The binder, a nanobody, covers a largely helical surface of a transcriptional regulator from Bombilactobacillus bombi. One part of this surface offers glutamines, histidines and aromatic rings, while another is a helix on which leucines lie beside glutamates. All structures and binding outcomes here come from computation, and none has been measured.

Target sequence: MTIGQKIKKLRHAQHITQTELGQHLNMTKSTVSMWERGERTPDISTVIKLAQYFQVSTDYLLDKNAPSKTLNDSSISDLGLILEELLLVIKQNSNLQFWGQPATKSQIARLQTALEITIKLNKNENK

Starting nanobody: QVQLVESGGGLVQPGRSLRLSCAASGYTLSYYNVAWYRQAPGKQRELVASIWNNGNTFYADSVKGRFTISRDNGKNTVYLQMNSLKPEDTAVYYCNVIRFNYWGQGTQVTVSS

Modelled complex:
């Protein structure tokens, strides 16, 4: 997917118009439309603002071959946040794999249970 | 276990106030950008306000000066304070975690005499 196709996909998922997205970025509807059609490429500062708004990596936006949304870079050093985000990824995606094979419902359930138990136990130690 | 729940909607008279809550469980909401949307019958869903993880806020022109979005990290909750409510504000209000496009179930706000 091009950066323009990714912008359109993210905008549609959020139910916002090209005008509304432009308002967040201090850009016109016409400029957003040109990005989405591939007639213009947003500059680096705008890519950073897009990444901040949608909370995706700039690598996801810029790399045509980047996989689906990855873990948020700001959470890498915090294991609690990594585990929470992994649970959200599992809930949001129906096409997950283990080592290149489609994950079964029982495999997903085991993973989810282990993550939930670890999160609950580690949070209780802080009470 | 992982939830996003809106509350605080209701029926109110014009000019009154309501505070909507968007509470998260199972994850730490303060790291994510959160938006409030609304959808009136027969209309498209529209963005109302957003609060970013760095504290930046955005408001749609139709609510600017009347609505305030805020967050309480201790309660893992984002609020929408709605003052000077008008009949045009009648809608189902949804909160959304932008990173994952995760939506609550919505809460009904009705403004009528």

Residues are numbered sequentially along each chain, without an antibody numbering scheme. Initially, the binder's CDR2 and framework lie mainly against target Q14 to H24 and Q52 to Y53, while CDR1 and CDR3 reach from there to the helix running through target L81 to Q92. Each step alters the template, meaning the best design so far.

## Step 1: T28V

With T28V, the binder is predicted to hold the target more loosely. T28 in CDR1 hydrogen-bonds to target E84 through both side chain and backbone. Valine has a similar shape but no hydroxyl, which probably explains the loss. The variant cannot be placed with confidence, and the template stays.

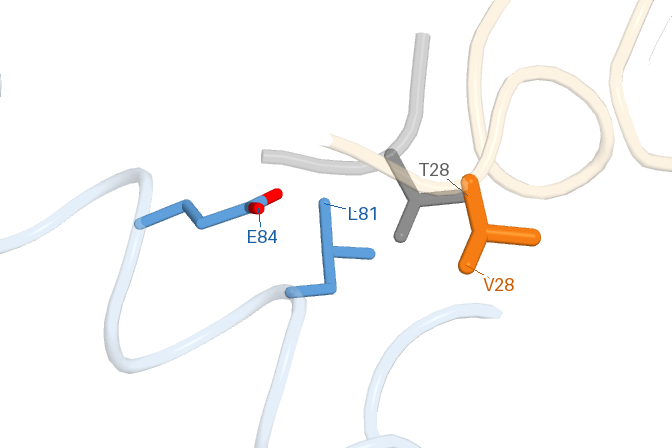
T28V near target L81 and E84, with the old side chain gray, the new one orange and target residues blue. Only one of the repeated predictions is pictured each time, with dashes for its possible hydrogen bonds; the text follows the consensus of the predictions, so the two can differ.

## Step 2: Y32H/R99M

For Y32H/R99M, predicted binding moves sharply downward. Y32 in CDR1 only grazes the target, whereas R99 in CDR3 forms a salt bridge with target E85 and hydrogen-bonds to the backbone of target Q55 and T70. Methionine can do neither, making it the likelier culprit, although the pair is tested together. No reliable pose emerges, and both are dropped.

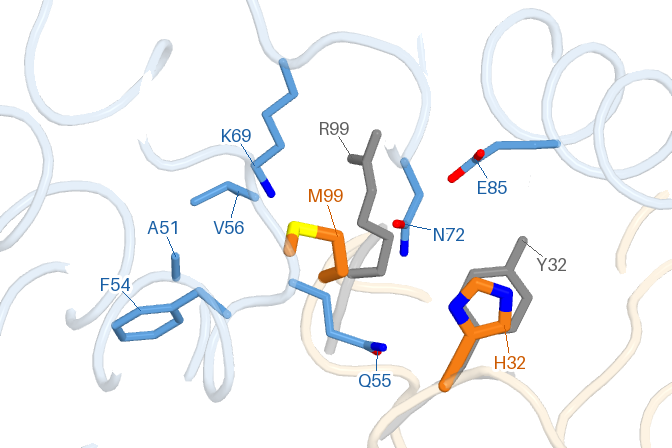
Y32H/R99M laid onto the earlier pose, near target Q55, K69 and E85.

## Step 3: Y31E

Once Y31E is introduced, the design becomes a much weaker binder in the model. Y31 in CDR1 rests against target L81, and its backbone bonds to target Q55. The new pose is uncertain, but a negative charge plausibly suits neither that leucine nor the acidic residues nearby. Tyrosine stays.

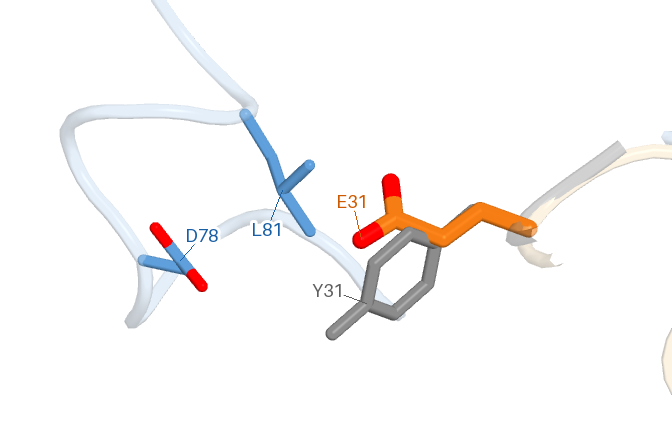
Y31E laid onto the earlier pose, beside target D78 and L81.

## Step 4: I98H

The I98H change seems to hurt predicted binding. I98 in CDR3 nestles against target Q14, Y53 and F54. A flat, polar imidazole may fit this partly aromatic patch less well than a branched hydrocarbon. The variant has no dependable pose and is set aside.

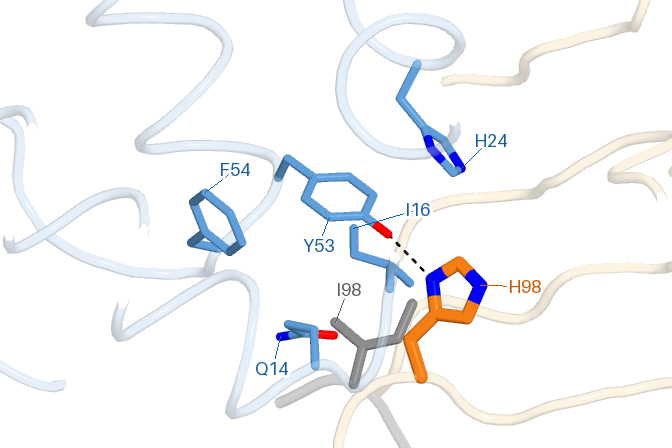
I98H among target Q14, Y53 and F54.

## Step 5: R99K

With R99K, the binder is predicted to hold the target more tightly. Lysine keeps the salt bridge to target E85 and the packing against target Q55, but in this model lacks the hydrogen bonds to target Q55, K69 and T70. The charge thus appears more important than the guanidinium group, though the contacts do not explain the gain. K99 enters the template.

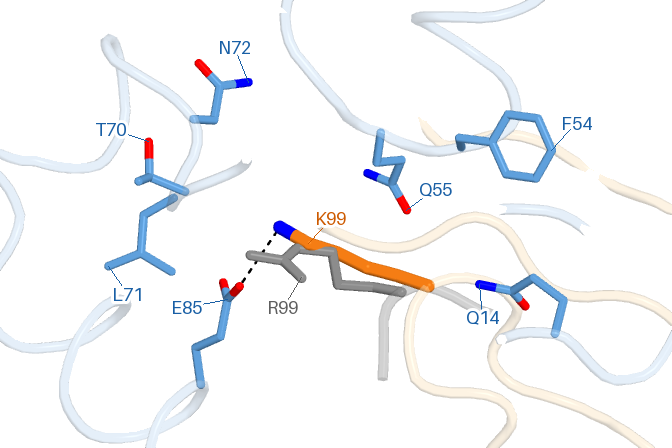
R99K near target Q55, T70 and E85.

## Step 6: Y27F/Y32G

The computed effect of Y27F/Y32G is a steep fall in binding. In the template, Y27 lies against target E84 and L88, and Y32 also covers that leucine. Phenylalanine preserves a ring, while glycine removes one and may loosen CDR1, so Y32G is the more suspect. The pose is unresolved, and the pair is discarded.

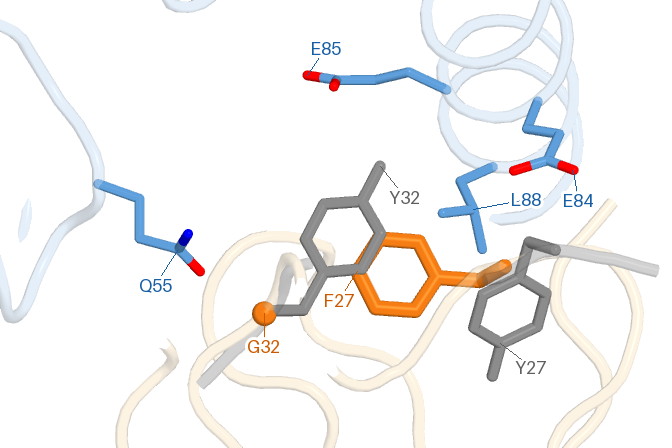
Y27F/Y32G laid onto the earlier pose, near target E84, E85 and L88.

## Step 7: I98G/F100Q

I98G/F100Q makes the design a far weaker binder by prediction. These CDR3 residues serve different patches: I98 meets target Q14 and Y53, and F100 covers target E85, L88 and V89. Hydrophobic bulk is removed from both, and either loss could matter. No convincing pose is found, and the template stands.

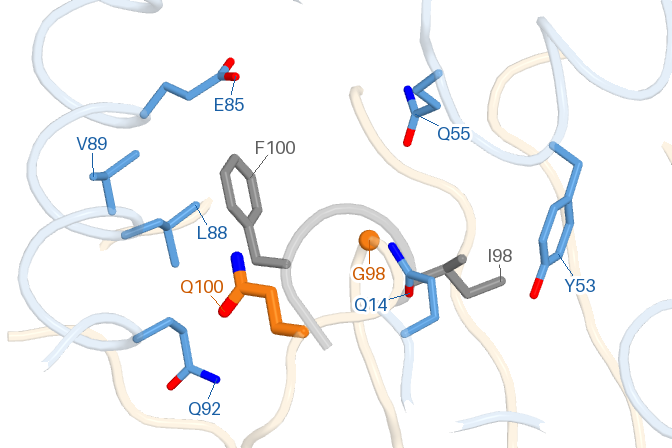
I98G/F100Q laid onto the earlier pose, near target Q14, Y53, L88 and V89.

## Step 8: G26M/Y27H

The G26M/Y27H change appears to harm modelled binding. G26 only brushes the target, but Y27 packs against target E84 and L88. Neither replacement makes a lasting contact. Binder Y32 shifts from target L88 to L81, V2 leaves target L87, and N101 loses its backbone bond to target Q92. This suggests a disturbed fit along the helix, and neither substitution is kept.

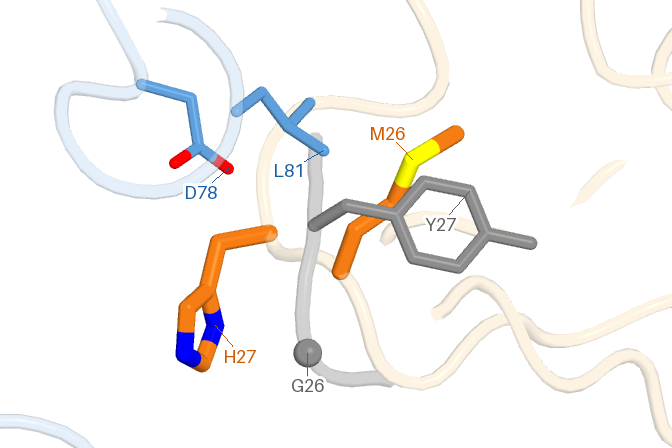
G26M/Y27H, with the old binder laid onto the new pose, near target D78 and L81.

## Step 9: W52L/K99R

With W52L/K99R, predicted binding is much looser. W52 in CDR2 spreads across target H24, Q52 and Y53, and leucine offers less surface. K99R retains the charge facing target E85 but undoes the favorable substitution of step 5. Both may contribute, and no trustworthy pose is available to separate them. The template is unchanged.

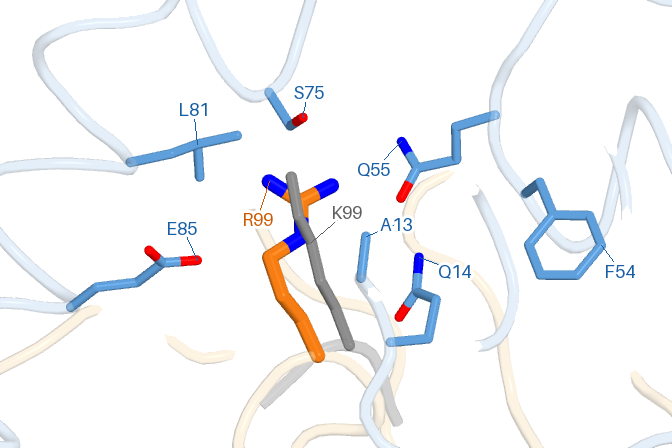
K99R near target Q55, L81 and E85.

## Step 10: N33R/Y102V

For N33R/Y102V, the predicted direction is strongly downward. N33 in CDR1 hydrogen-bonds to the backbone of target Q52 and Y53, an arrangement that arginine is probably too long to copy. Y102 in CDR3 lies across target L88, K91 and Q92, a span beyond the reach of valine. The variant lacks a credible pose and is dropped.

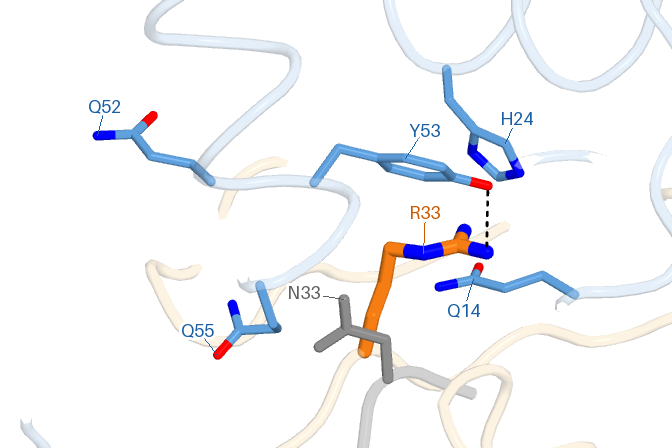
N33R near target Q52, Y53 and Q55.

## Step 11: N33V

Once N33V is introduced, the design is expected to be a much weaker binder. Valine is close to asparagine in size, but its side chain cannot hydrogen-bond to the backbone of target Q52 and Y53. Although the pose is uncertain, this result and step 10 suggest a need for a short polar group. N33 remains.

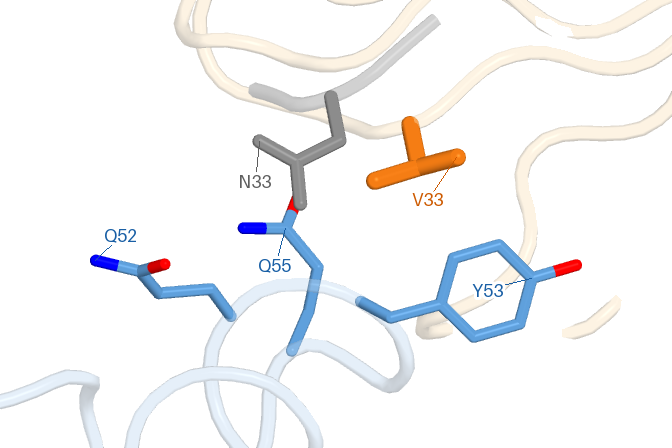
N33V beside target Q52, Y53 and Q55.

## Step 12: K99L/Y102L

The K99L/Y102L change seems to hurt predicted binding badly. Leucine at 99 cannot pair with target E85, and leucine at 102 replaces the ring lying on target L88, K91 and Q92. The result echoes step 2, where position 99 also loses its charge, but neither step isolates that effect. No firm pose results, and both are rejected.

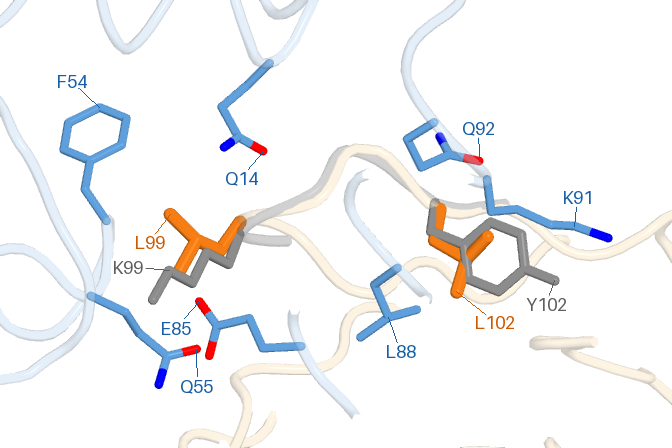
K99L/Y102L laid onto the earlier pose, near target E85, L88, K91 and Q92.

## Step 13: S50T/F100L

With S50T/F100L, the modelled binding is looser. Threonine preserves the hydrogen bond from CDR2 position 50 to target H24. F100 reaches target E85, L88 and V89 and bonds through its backbone to target Q92, whereas leucine touches only L88. Binder V2, Y27 and Y32 also lose contacts on this helix. The missing ring is the likelier cause, and the template stays.

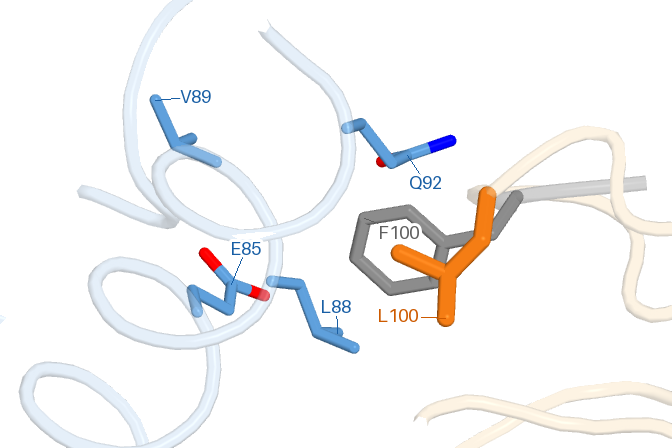
F100L near target E85, L88, V89 and Q92.

## Step 14: Y27F/W52E

For Y27F/W52E, predicted binding moves upward. F27 keeps the packing against target E84 and L88, so the hydroxyl appears dispensable. E52 trades the broad contact of tryptophan for a hydrogen bond to target Q52, which the leucine of step 9 could not offer. Binder N53 also gains a bond to target Q52, and N101 one to target Q14.

These gains may offset two apparent costs: binder L47 leaves target H24, and binder E46 approaches the like-charged target E20. Both substitutions join the template, and neither can be credited alone. The tolerance of F27 does add to the suspicion of Y32G in step 6.

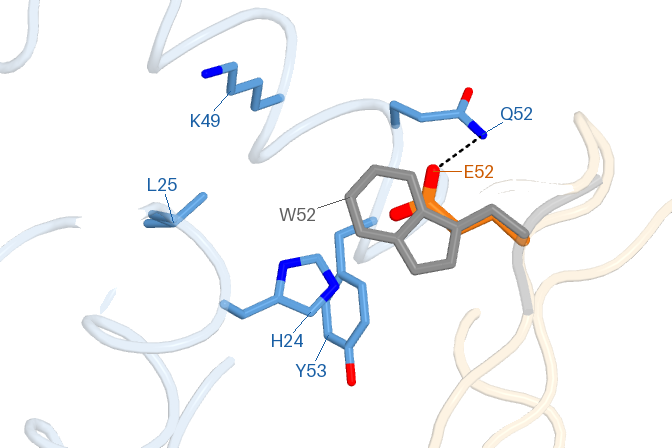
W52E near target H24, K49, Q52 and Y53.

## Step 15: Y31L/F100P

Y31L/F100P yields a far weaker binder in the prediction. Leucine could plausibly still meet target L81. Proline, however, removes the ring covering target E85, L88, V89 and Q92, and restricts a backbone that bonds to Q92. It is the more probable cause, though the pose is too uncertain to tell. Neither is retained.

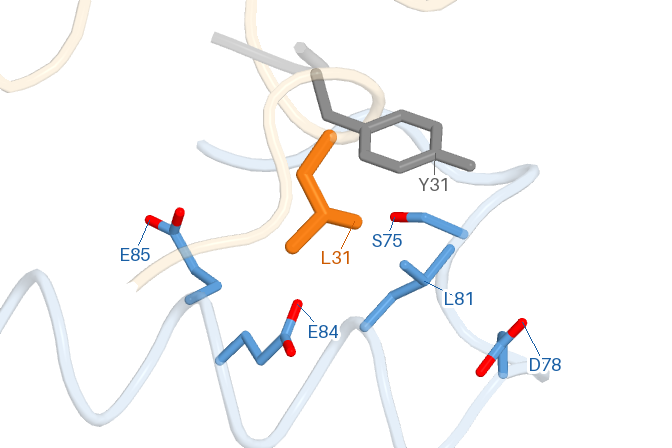
Y31L near target D78, L81 and E85.

## Step 16: G26S/N101G

The G26S/N101G change appears very damaging to computed binding. Position 26 goes from a marginal contact with target E84 to no consistent one. N101 in CDR3 hydrogen-bonds to the backbone of target A13, to target Q14 and, through its own backbone, to target Q92. Glycine merely skims Q14, so a link between the two parts of the surface is probably lost. The template stands.

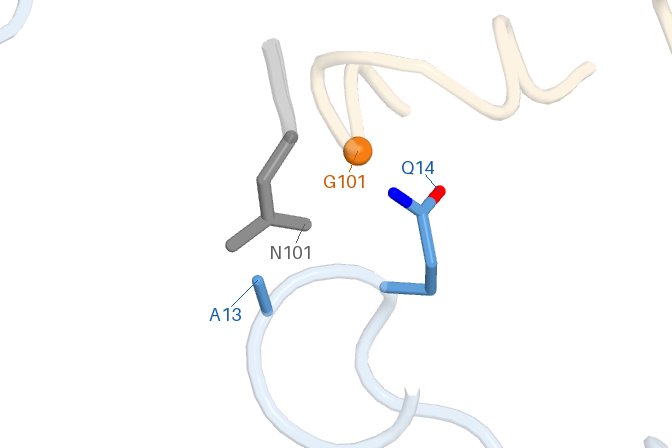
N101G beside target A13 and Q14.

## Step 17: N53Y/Y102S

With N53Y/Y102S, the binder is predicted to bind much more loosely. Tyrosine at CDR2 position 53 gives up the hydrogen bond to target Q52 and only grazes target Q55. Serine at 102 leaves target L88 and K91 and hardly reaches Q92. Either loss could account for the decline, and both substitutions are dropped.

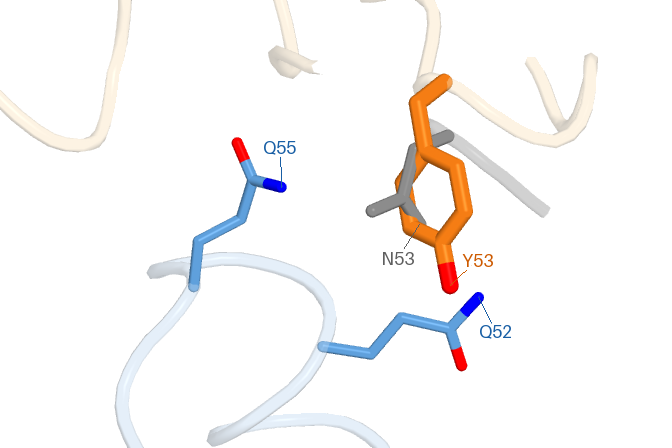
N53Y near target Q52 and Q55.

## Step 18: Y31Q/F100Y

For Y31Q/F100Y, the predicted direction is upward. Y100 keeps all the contacts of phenylalanine and adds a hydrogen bond to target E85. Q31 retains the packing on target L81 and the backbone bond to target Q55, suggesting that the glutamate of step 3 suffers from its charge more than from lacking a ring. Binder T28 now packs against target L81, and E52 against target Q52. The new hydroxyl is a plausible, unisolated source of the gain, and both substitutions enter the template.

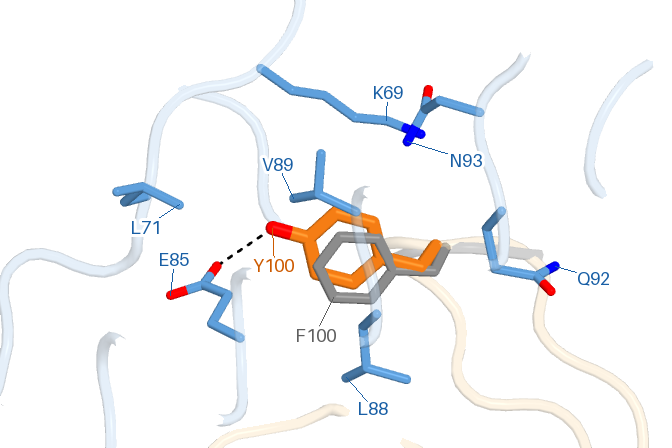
F100Y near target E85, L88, V89 and Q92.

## Step 19: S50Y

Once S50Y is introduced, the design becomes a much weaker binder in the model. S50 now only lightly touches target H24 and Y53, but a light contact need not mean spare room. Tyrosine probably crowds the site, although no reliable pose confirms this. Serine stays.

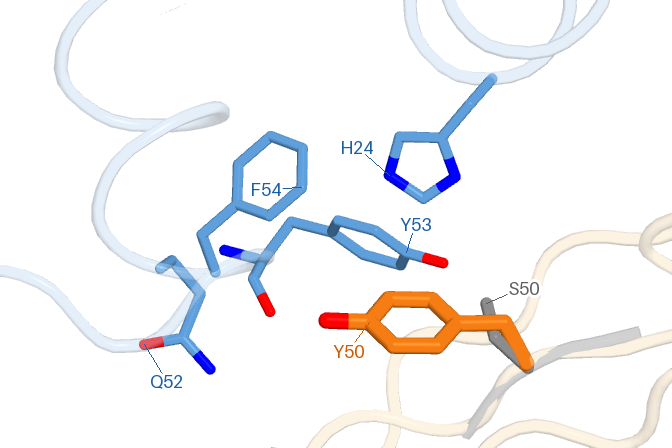
S50Y laid onto the earlier pose, near target H24, Y53 and F54.

## The resulting design

The best design is that of step 18, carrying Y27F/Y31Q/W52E/R99K/F100Y. It is predicted to bind far better than the starting nanobody, with moderate confidence in the modelled interface.

Final nanobody: QVQLVESGGGLVQPGRSLRLSCAASGFTLSQYNVAWYRQAPGKQRELVASIENNGNTFYADSVKGRFTISRDNGKNTVYLQMNSLKPEDTAVYYCNVIKYNYWGQGTQVTVSS

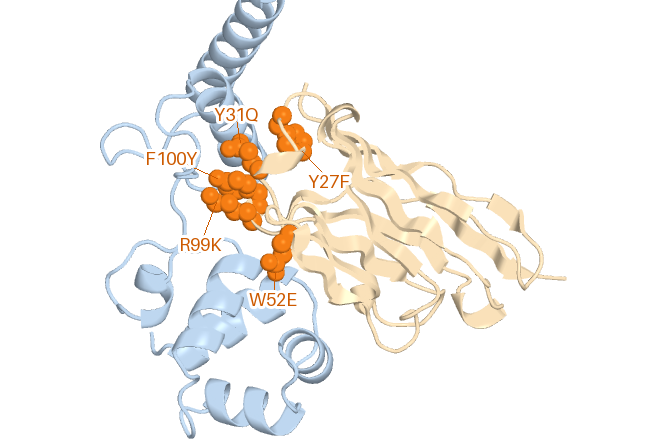
The final complex, with the target pale blue, the binder pale orange and side chains that differ from the start as orange spheres.

## What the target wants

Along the target's leucine-bearing helix, the predictions favor aromatic cover with polar partners for the glutamates. Binder F27, Y32, Y100 and Y102 surround target L88, while T28 bonds to target E84, and K99 and Y100 engage target E85. Position 99 does best with lysine, and position 31 accepts a neutral glutamine.

On the other part of the surface, they favor well-placed hydrogen bonds around a hydrophobic I98, which meets target Y53 and F54. Binder N33 addresses the backbone of target Q52 and Y53, E52 and N53 address target Q52, and N101 reaches target A13 and Q14.

Single substitutions argue against valine at binder positions 28 and 33, glutamate at 31, histidine at 98 and a bulky ring at 50. Paired substitutions suggest, less firmly, that a design should avoid neutralizing position 99, stripping the side chain from 101, or removing the rings at 27, 32, 100 and 102.